# A nanobody against archaeal ribonuclease P protein component 4

A tyrosine on a β-strand, with valines and an isoleucine on one side and lysine- and arginine-bearing helices on the other, marked the site addressed here. It belonged to archaeal ribonuclease P protein component 4, and the binder was a 124-residue nanobody. All structures and binding effects came from computation, not from measurement.

Target sequence: MQRDSNRKIALERIELLFELAKKSENKLSDRYVYLARKISMRYNLKFPKSLKQRFCHHCYIYFKPERVTVRISTKNKAVEYTCSECDKVTRYGYQRKKNNT

Starting nanobody: EVQLVESGGGVVQPGGSLRLSCAASGFTVSDYNMEWVRQAPGKGPEWVSSILASIGIPLYADSVKGRFTISRDNSKNTLYLQMNSLRPEDTALYYCARGNEDFFAGLGGDFDYSSQGTLVTVSS

Folding the sequences together gives this model.
């Protein structure tokens, strides 16, 4: 069984798709996110943290600066991404790390 | 080897402007959240501004909104902080930092790498 090899190749393909999405027009960028999600589901992969924040987790469009509003919510102690296509909000909490020297 | 080298500090009168630069080597600035932090004499570090990896959206502390502008030049692999309408309370050691694997640890004061800092003094 070659699961580790296939998963590594699949992750590399996902990373390539996001590099292409960065350089493409919106319609094609969104297609690349779709393909990356299909690969992740086929191989039961989790996206790396850096890639998770590059697309909407509600409607799955690729984020470019004009498609998302990002702000700090002191009330929720989070950075909030608001997708301009579906208007839904994804929150990423922040906390001071203090004991990991 | 990751290095961050800042420059542009100095003494300026209230209302003046300065531009800080942070040249990066060993990594691509657009791949990471990049941040400016300041530390005034006798105080702890205070987060000033961040620019988000890839999308390049800036975030600012309330104390500097409308006066400071963070930016990056990917062709020079360099981070900038344009500081306008400076006030005496902006006096601090300013340093740039690269975010760690936690996306917003800079807001929480936890960095992978930081520069040594450049002093900004705002006084008449």
């Amino acid at each position: 069984m070659q699961r580790d090899s296939n998963r590594k190749i699949a992750l590399e393909r996902i990373e390539l798709l996001f590099e292409l999405a960065k350089k493409s027009e919106n319609k094609l960028s969104d297609r690349y996110v779709y393909l990356a999600r299909k690969i992740s589901m086929r191989y039961n992969l989790k996206f790396p943290k850096s890639l998770k924040q590059r697309f909407c987790h509600h409607c799955y469009i690729y984020f470019k600066p004009e498609r998302v509003t990002v702000r700090i919510s002191t009330k929720n102690k989070a950075v909030e991404y608001t997708c301009s296509e579906c208007d839904k909000v994804t929150r990423y909490g922040y906390q001071r790390k203090k004991n990991n020297t | 080897e990751v290095q961050l080298v800042e420059s542009g500090g100095g003494v300026v009168q209230p209302g003046g402007s300065l531009r800080l630069s942070c040249a990066a080597s060993g990594f691509t600035v657009s791949d990471y959240n990049m941040e400016w932090v300041r530390q005034a004499p006798g105080k702890g570090p205070e987060w000033v501004s961040s620019i988000l990896a890839s999308i390049g959206i800036p975030l600012y502390a309330d104390s500097v909104k409308g006066r400071f502008t963070i930016s990056r030049d990917n062709s020079k692999n360099t981070l900038y902080l344009q500081m306008n309408s400076l006030r005496p309370e902006d006096t601090a050691l300013y340093y740039c930092a690269r975010g760690n694997e936690d996306f917003f640890a800079g807001l929480g004061g936890d960095f992978d790498y930081s520069s040594q800092g450049t002093l900004v003094t705002v006084s008449s």

Numbering ran sequentially along each chain, without an antibody scheme. In the starting model, the binder's framework W47 and CDR2-region L52, I57 and L59 covered target V70 and I72, while binder S54 and I55 met target R54 and F63, respectively. In the binder's CDR3, F103 lay against target Q53 and that tyrosine, Y81. Binder F104 touched target V79, binder L107 touched target Y94, and binder D102 formed a salt bridge with target K49.

## CDR2 and the surrounding loops

Checked in silico, S54W with F103Q looked like a wash. The tryptophan kept the serine's contact with target R54 and also reached target K22. The glutamine gave up target Q53 and Y81 for S50, and the pose shifted, bringing binder F104 against target Q53. A gain at one position may have offset a loss at the other, but neither replacement was isolated, and neither was kept.

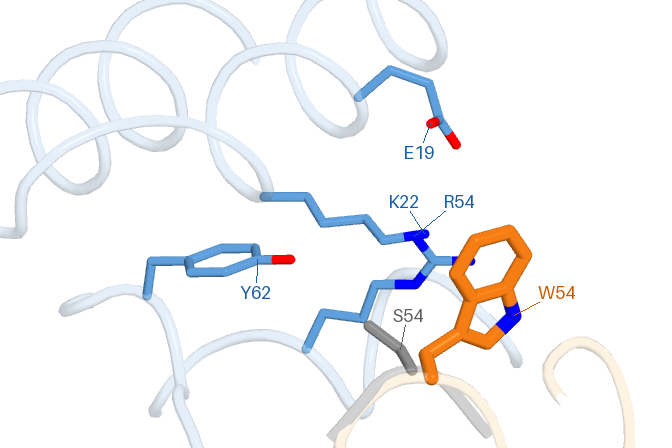
S54W is shown with the old side chain in gray, the new one in orange, and target E19, K22, R54 and Y62 in blue. These views use one predicted model apiece and draw its polar contacts as dashes; the discussion ignores those that don't recur across predictions.

The predicted consequence of L52I, L59T and L107I was greatly weakened binding. The three leucines had rested on target V70, I72 and Y94, and without them the nanobody could not be placed reliably. Isoleucine and threonine branch next to the backbone, which may have spoiled the fit, although no single replacement could be blamed.

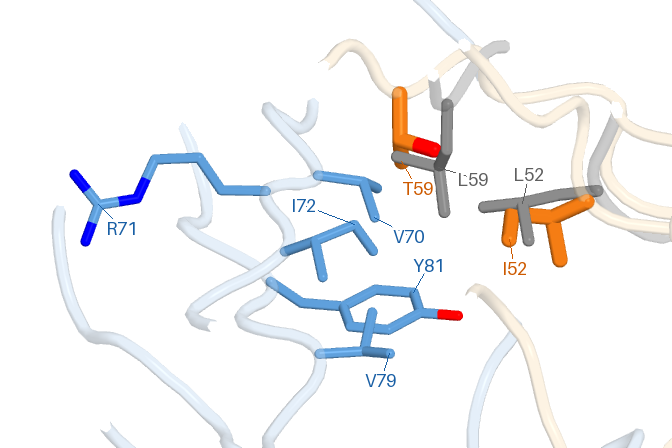
L59T and L52I are shown with target V70, R71, I72, V79 and Y81.

With S54T and I57Y, modelled binding weakened. Binder S54 had touched target R54 and binder I57 had touched target V70, but the mutant gave no trustworthy pose for comparison. A tyrosine may have been too bulky beside the valine, or the threonine may have contributed.

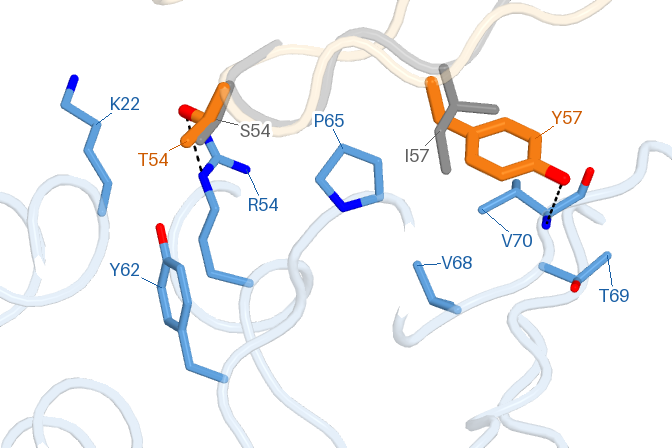
I57Y and S54T are shown near target K22, R54, P65, V68 and V70.

In terms of predicted binding, D31E, I55S and D110Y together were a large step backward. Binder D31, in CDR1, had only grazed target K22, and binder D110 had no lasting partner, whereas binder I55 had leaned on target F63. Losing that hydrophobic contact was the simplest explanation, though the mutant's placement was too uncertain to confirm it.

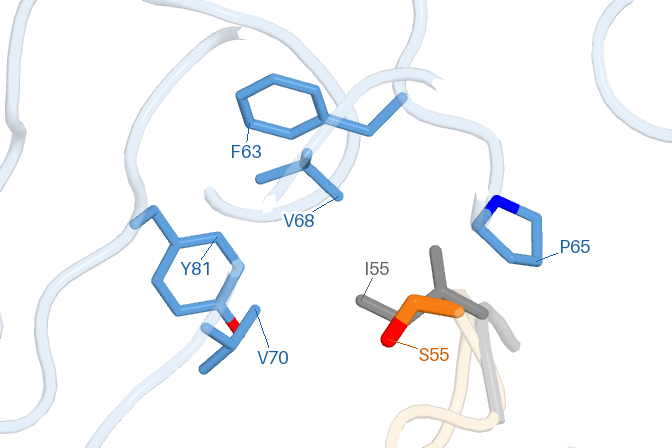
I55S is laid onto the earlier design's pose beside target F63, P65, V68, V70 and Y81.

## CDR3 and the target's strands

Tested computationally, F104I looked like a downgrade. The phenylalanine had sat against target V79, and the mutant found no convincing pose. Isoleucine is also hydrophobic, but in this sequence its smaller, branched shape may have filled the space less well.

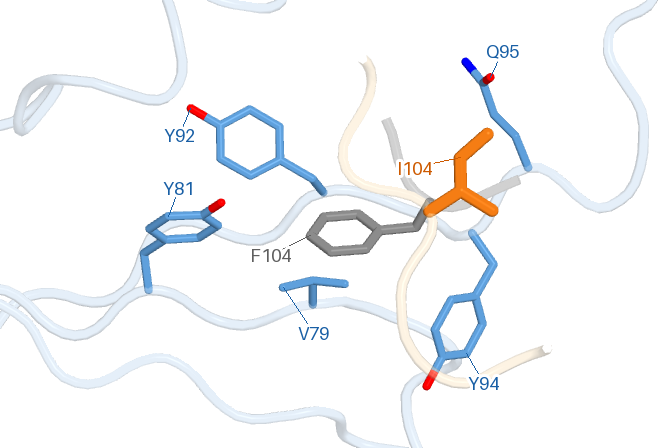
F104I is shown with target V79, Y81, Y92, Y94 and Q95.

The computed consequence of I57L and D102L was much weaker binding. The first replacement reshaped a side chain that had touched target V70, and the second removed the charge paired with target K49. Either could have mattered, and no dependable structure emerged to distinguish them.

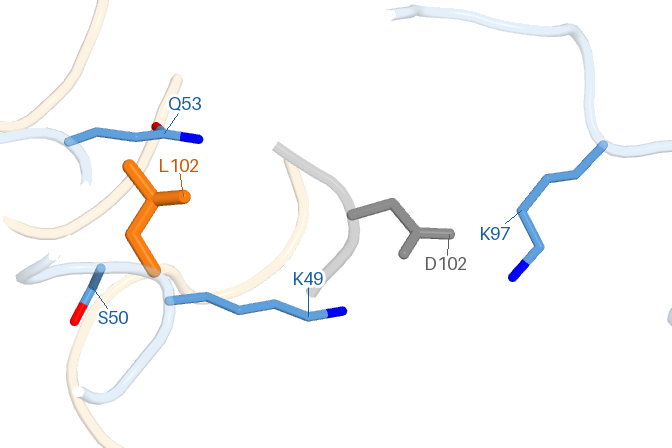
D102L is laid onto the earlier design's pose near target K49, S50, Q53 and K97.

With G108F, predicted binding weakened sharply. The glycine had just brushed target Q95 and R96, and the mutant's position was unresolved. Glycine takes little room and permits unusual backbone angles, so a large ring may have crowded the target or distorted CDR3.

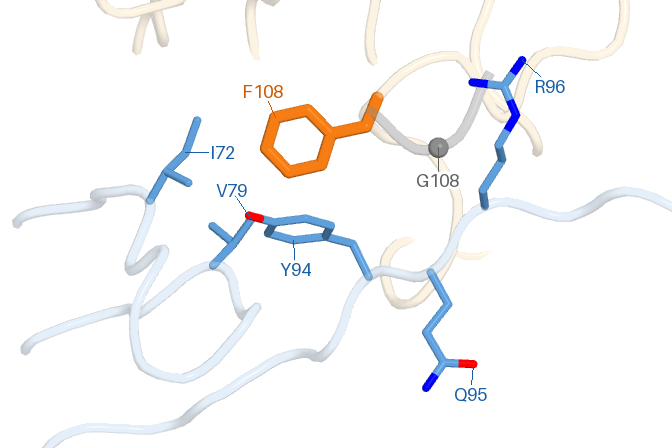
G108F is laid onto the earlier design's pose near target I72, V79, Y94, Q95 and R96.

For modelled binding, L59F, E101Q and D102Q were a major step back from the best design so far. Binder L59 had bridged target V70 and I72, while binder E101 had skimmed the target K49 that paired with binder D102. No reliable pose remained. Extra bulk on the strand and the loss of two negative charges near a lysine were both plausible causes.

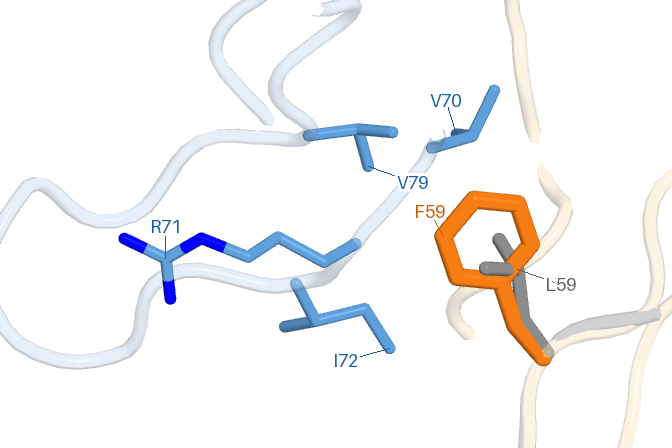
L59F is laid onto the earlier design's pose beside target V70, R71, I72 and V79.

Checked in silico, L59Y with G108S looked like a severe downgrade. The leucine's contacts with target V70 and I72, and the glycine's light touch on target Q95 and R96, gave way to an uncertain arrangement. Both positions had featured in earlier losses, suggesting narrow tolerances at one or both. The starting nanobody remained the best design so far.

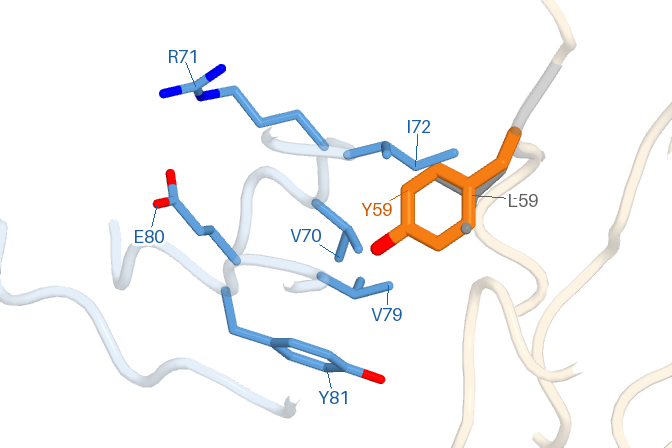
L59Y is laid onto the earlier design's pose near target V70, I72, V79 and Y81.

## Opposite target R54 and V79

The predicted consequence of S54Y, F104I and F111Y was stronger binding, and all three were carried forward. Binder Y54 still met target R54, binder I104 still met target V79, and binder position 111 had no steady partner before or after. Binder I57 gained target V68, while binder F103 lost target Q53. A tyrosine ring offers an arginine more surface than serine does, which may have helped. Since F104I alone had been harmful, its companions apparently outweighed or altered its effect.

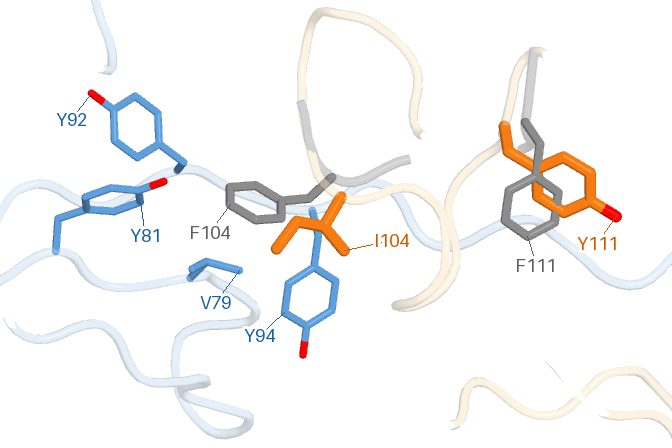
F104I and F111Y are shown with target V79, Y81, Y92 and Y94.

With Y54D and I104F, computed binding fell far below that of the new best design so far. The aspartate stayed against target R54 and added a salt bridge to it, while the restored phenylalanine touched target V79 as the isoleucine had. An exposed salt bridge competes with water, so it may have been a poor exchange for an aromatic surface, though this mutant did not separate the two replacements.

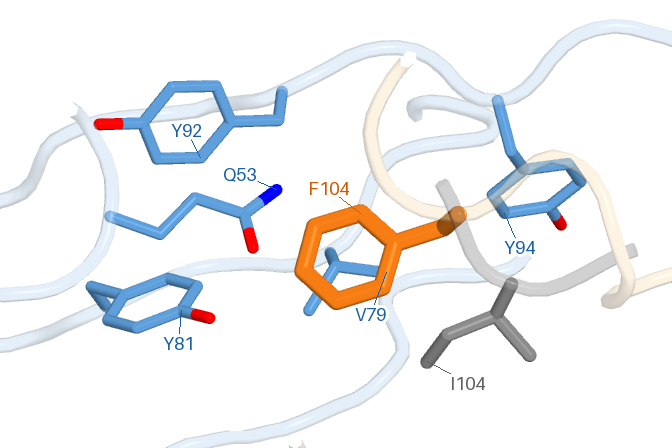
I104F is shown with target Q53, V79, Y81, Y92 and Y94.

In terms of expected binding, Y54T was a step backward. Threonine preserved the contact with target R54, but neighbouring binder I55 lost target K64. This single replacement showed that the tyrosine mattered in the model, perhaps because it covered more of the arginine and helped seat the loop.

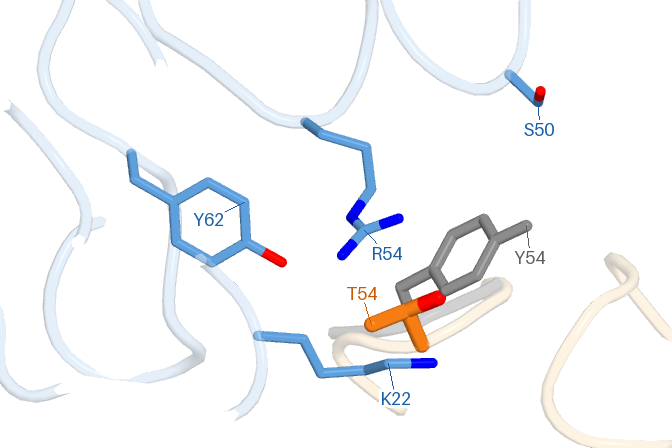
Y54T is shown with target K22, S50, R54 and Y62.

## CDR3 and the helix carrying target K49

Evaluated in silico, E101F with D112K looked like an upgrade, and this mutant became the best design so far. The glutamate had by then only grazed target Q53. The phenylalanine lay against target K49 and S50 and made a backbone hydrogen bond to target Q53. Binder Y54 also gained target K22 and binder I55 gained target P65, while binder L107 lost a contact with target I72.

Lysine's long hydrocarbon stem can support a ring, which may explain why phenylalanine suited this polar helix. Binder position 112 had no steady contact in either form, but an indirect contribution could not be excluded.

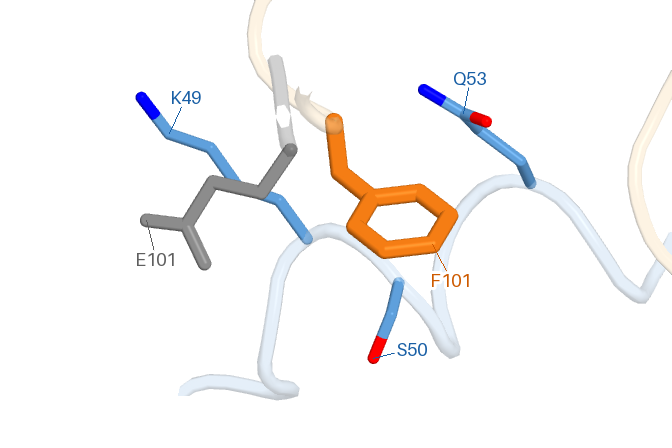
E101F is shown with target K49, S50 and Q53.

## Target V70 and the edges of the site

The modelled consequence of L59I and L107Y was greatly weakened binding. Binder I59 retained target I72 but lost V70. Binder Y107 gave up the leucine's contact with target Y94 and merely skimmed target Q95 and K97, and binder I55 slipped off target P65. Both new side chains apparently fitted less well than leucine, although their shares of the loss were unknown.

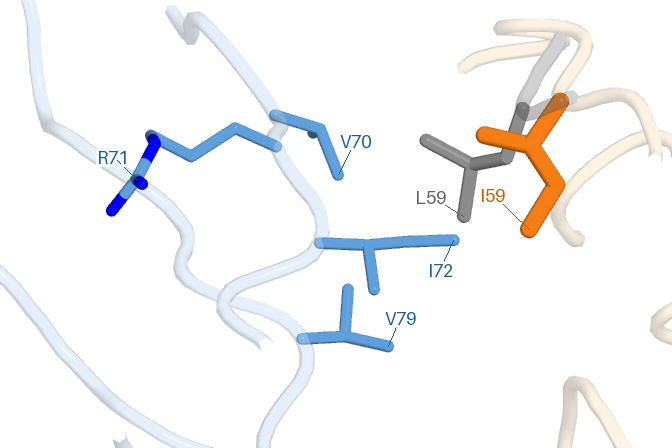
L59I is shown with target V70, R71, I72 and V79.

With L52N, predicted binding dropped steeply. The asparagine traded the leucine's contact with target V70 for a hydrogen bond to target Y81, and binder I55 lost target K64. One hydrogen bond probably could not repay the lost hydrophobic packing and the cost of stripping water from an amide.

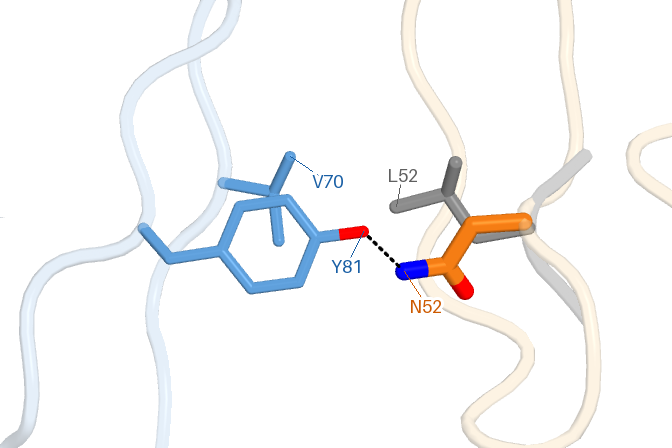
L52N is shown with target V70 and Y81.

In terms of computed binding, Y54D alone was a long step back from the best design so far. Like the tyrosine, the aspartate touched target K22 and R54, and it added a hydrogen bond to target Y62, while binder I55 lost target P65. Along with the earlier mutants, this suggested that the two basic residues were better served by a broad ring than by an opposite charge.

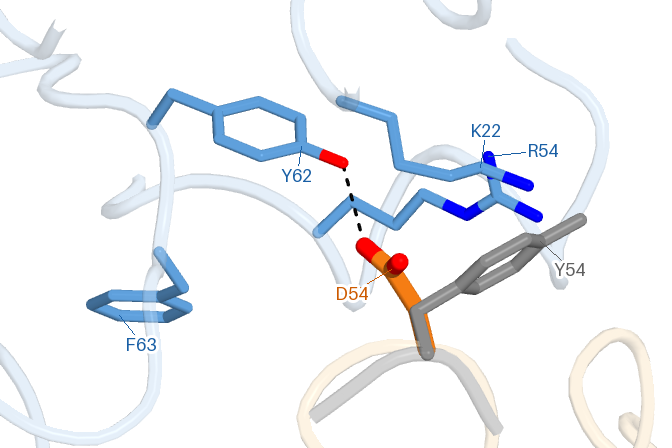
Y54D is shown with target K22, R54, Y62 and F63.

Checked in silico, G106T looked like an upgrade, and it was kept. Neither the glycine nor the threonine made lasting contact with the target, so direct contacts did not explain the result. Binder I104 did gain target Y94, possibly because the less flexible threonine reshaped or steadied CDR3.

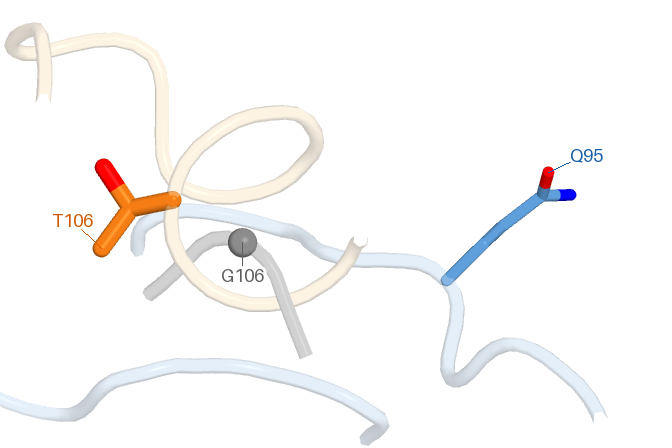
G106T is shown with target Q95.

## The whole interface

The G106T mutant was the best design overall, with a confidently modelled interface and far better predicted binding than the start. It carried S54Y, E101F, F104I, G106T, F111Y and D112K.

Final nanobody: EVQLVESGGGVVQPGGSLRLSCAASGFTVSDYNMEWVRQAPGKGPEWVSSILAYIGIPLYADSVKGRFTISRDNSKNTLYLQMNSLRPEDTALYYCARGNFDFIATLGGDYKYSSQGTLVTVSS

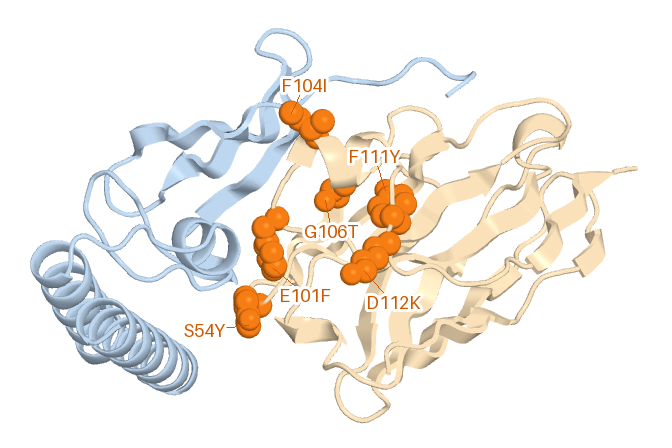
The final complex is shown with the target in pale blue, the binder in pale orange, and side chains that differ from the start as orange spheres.

The predictions favored hydrophobic cover for the target's strands, with binder W47, L52, I57 and L59 over target V68, V70 and I72, and binder I55 on target F63, K64 and P65. In CDR3, binder F103 spanned target Q53, V79, Y81 and Y92, while binder I104 and L107 met target Y94. At the basic helices, the favored designs carried aromatic rings: binder Y54 against target K22 and R54, and binder F101, tested only alongside D112K, against target K49, S50 and Q53. Threonine was preferred to glycine at binder position 106, apparently for indirect reasons.

The predictions argued most directly against asparagine at binder position 52, aspartate or threonine in place of binder Y54, and phenylalanine at binder position 108. Every mutant that altered binder I55, I57, L59, D102 or L107 also lost ground, though always with several replacements at once, and the D102 salt bridge was not among the final model's main contacts. On this target, the models favored keeping well-fitted aliphatic and aromatic side chains over trading them for a new hydrogen bond or salt bridge.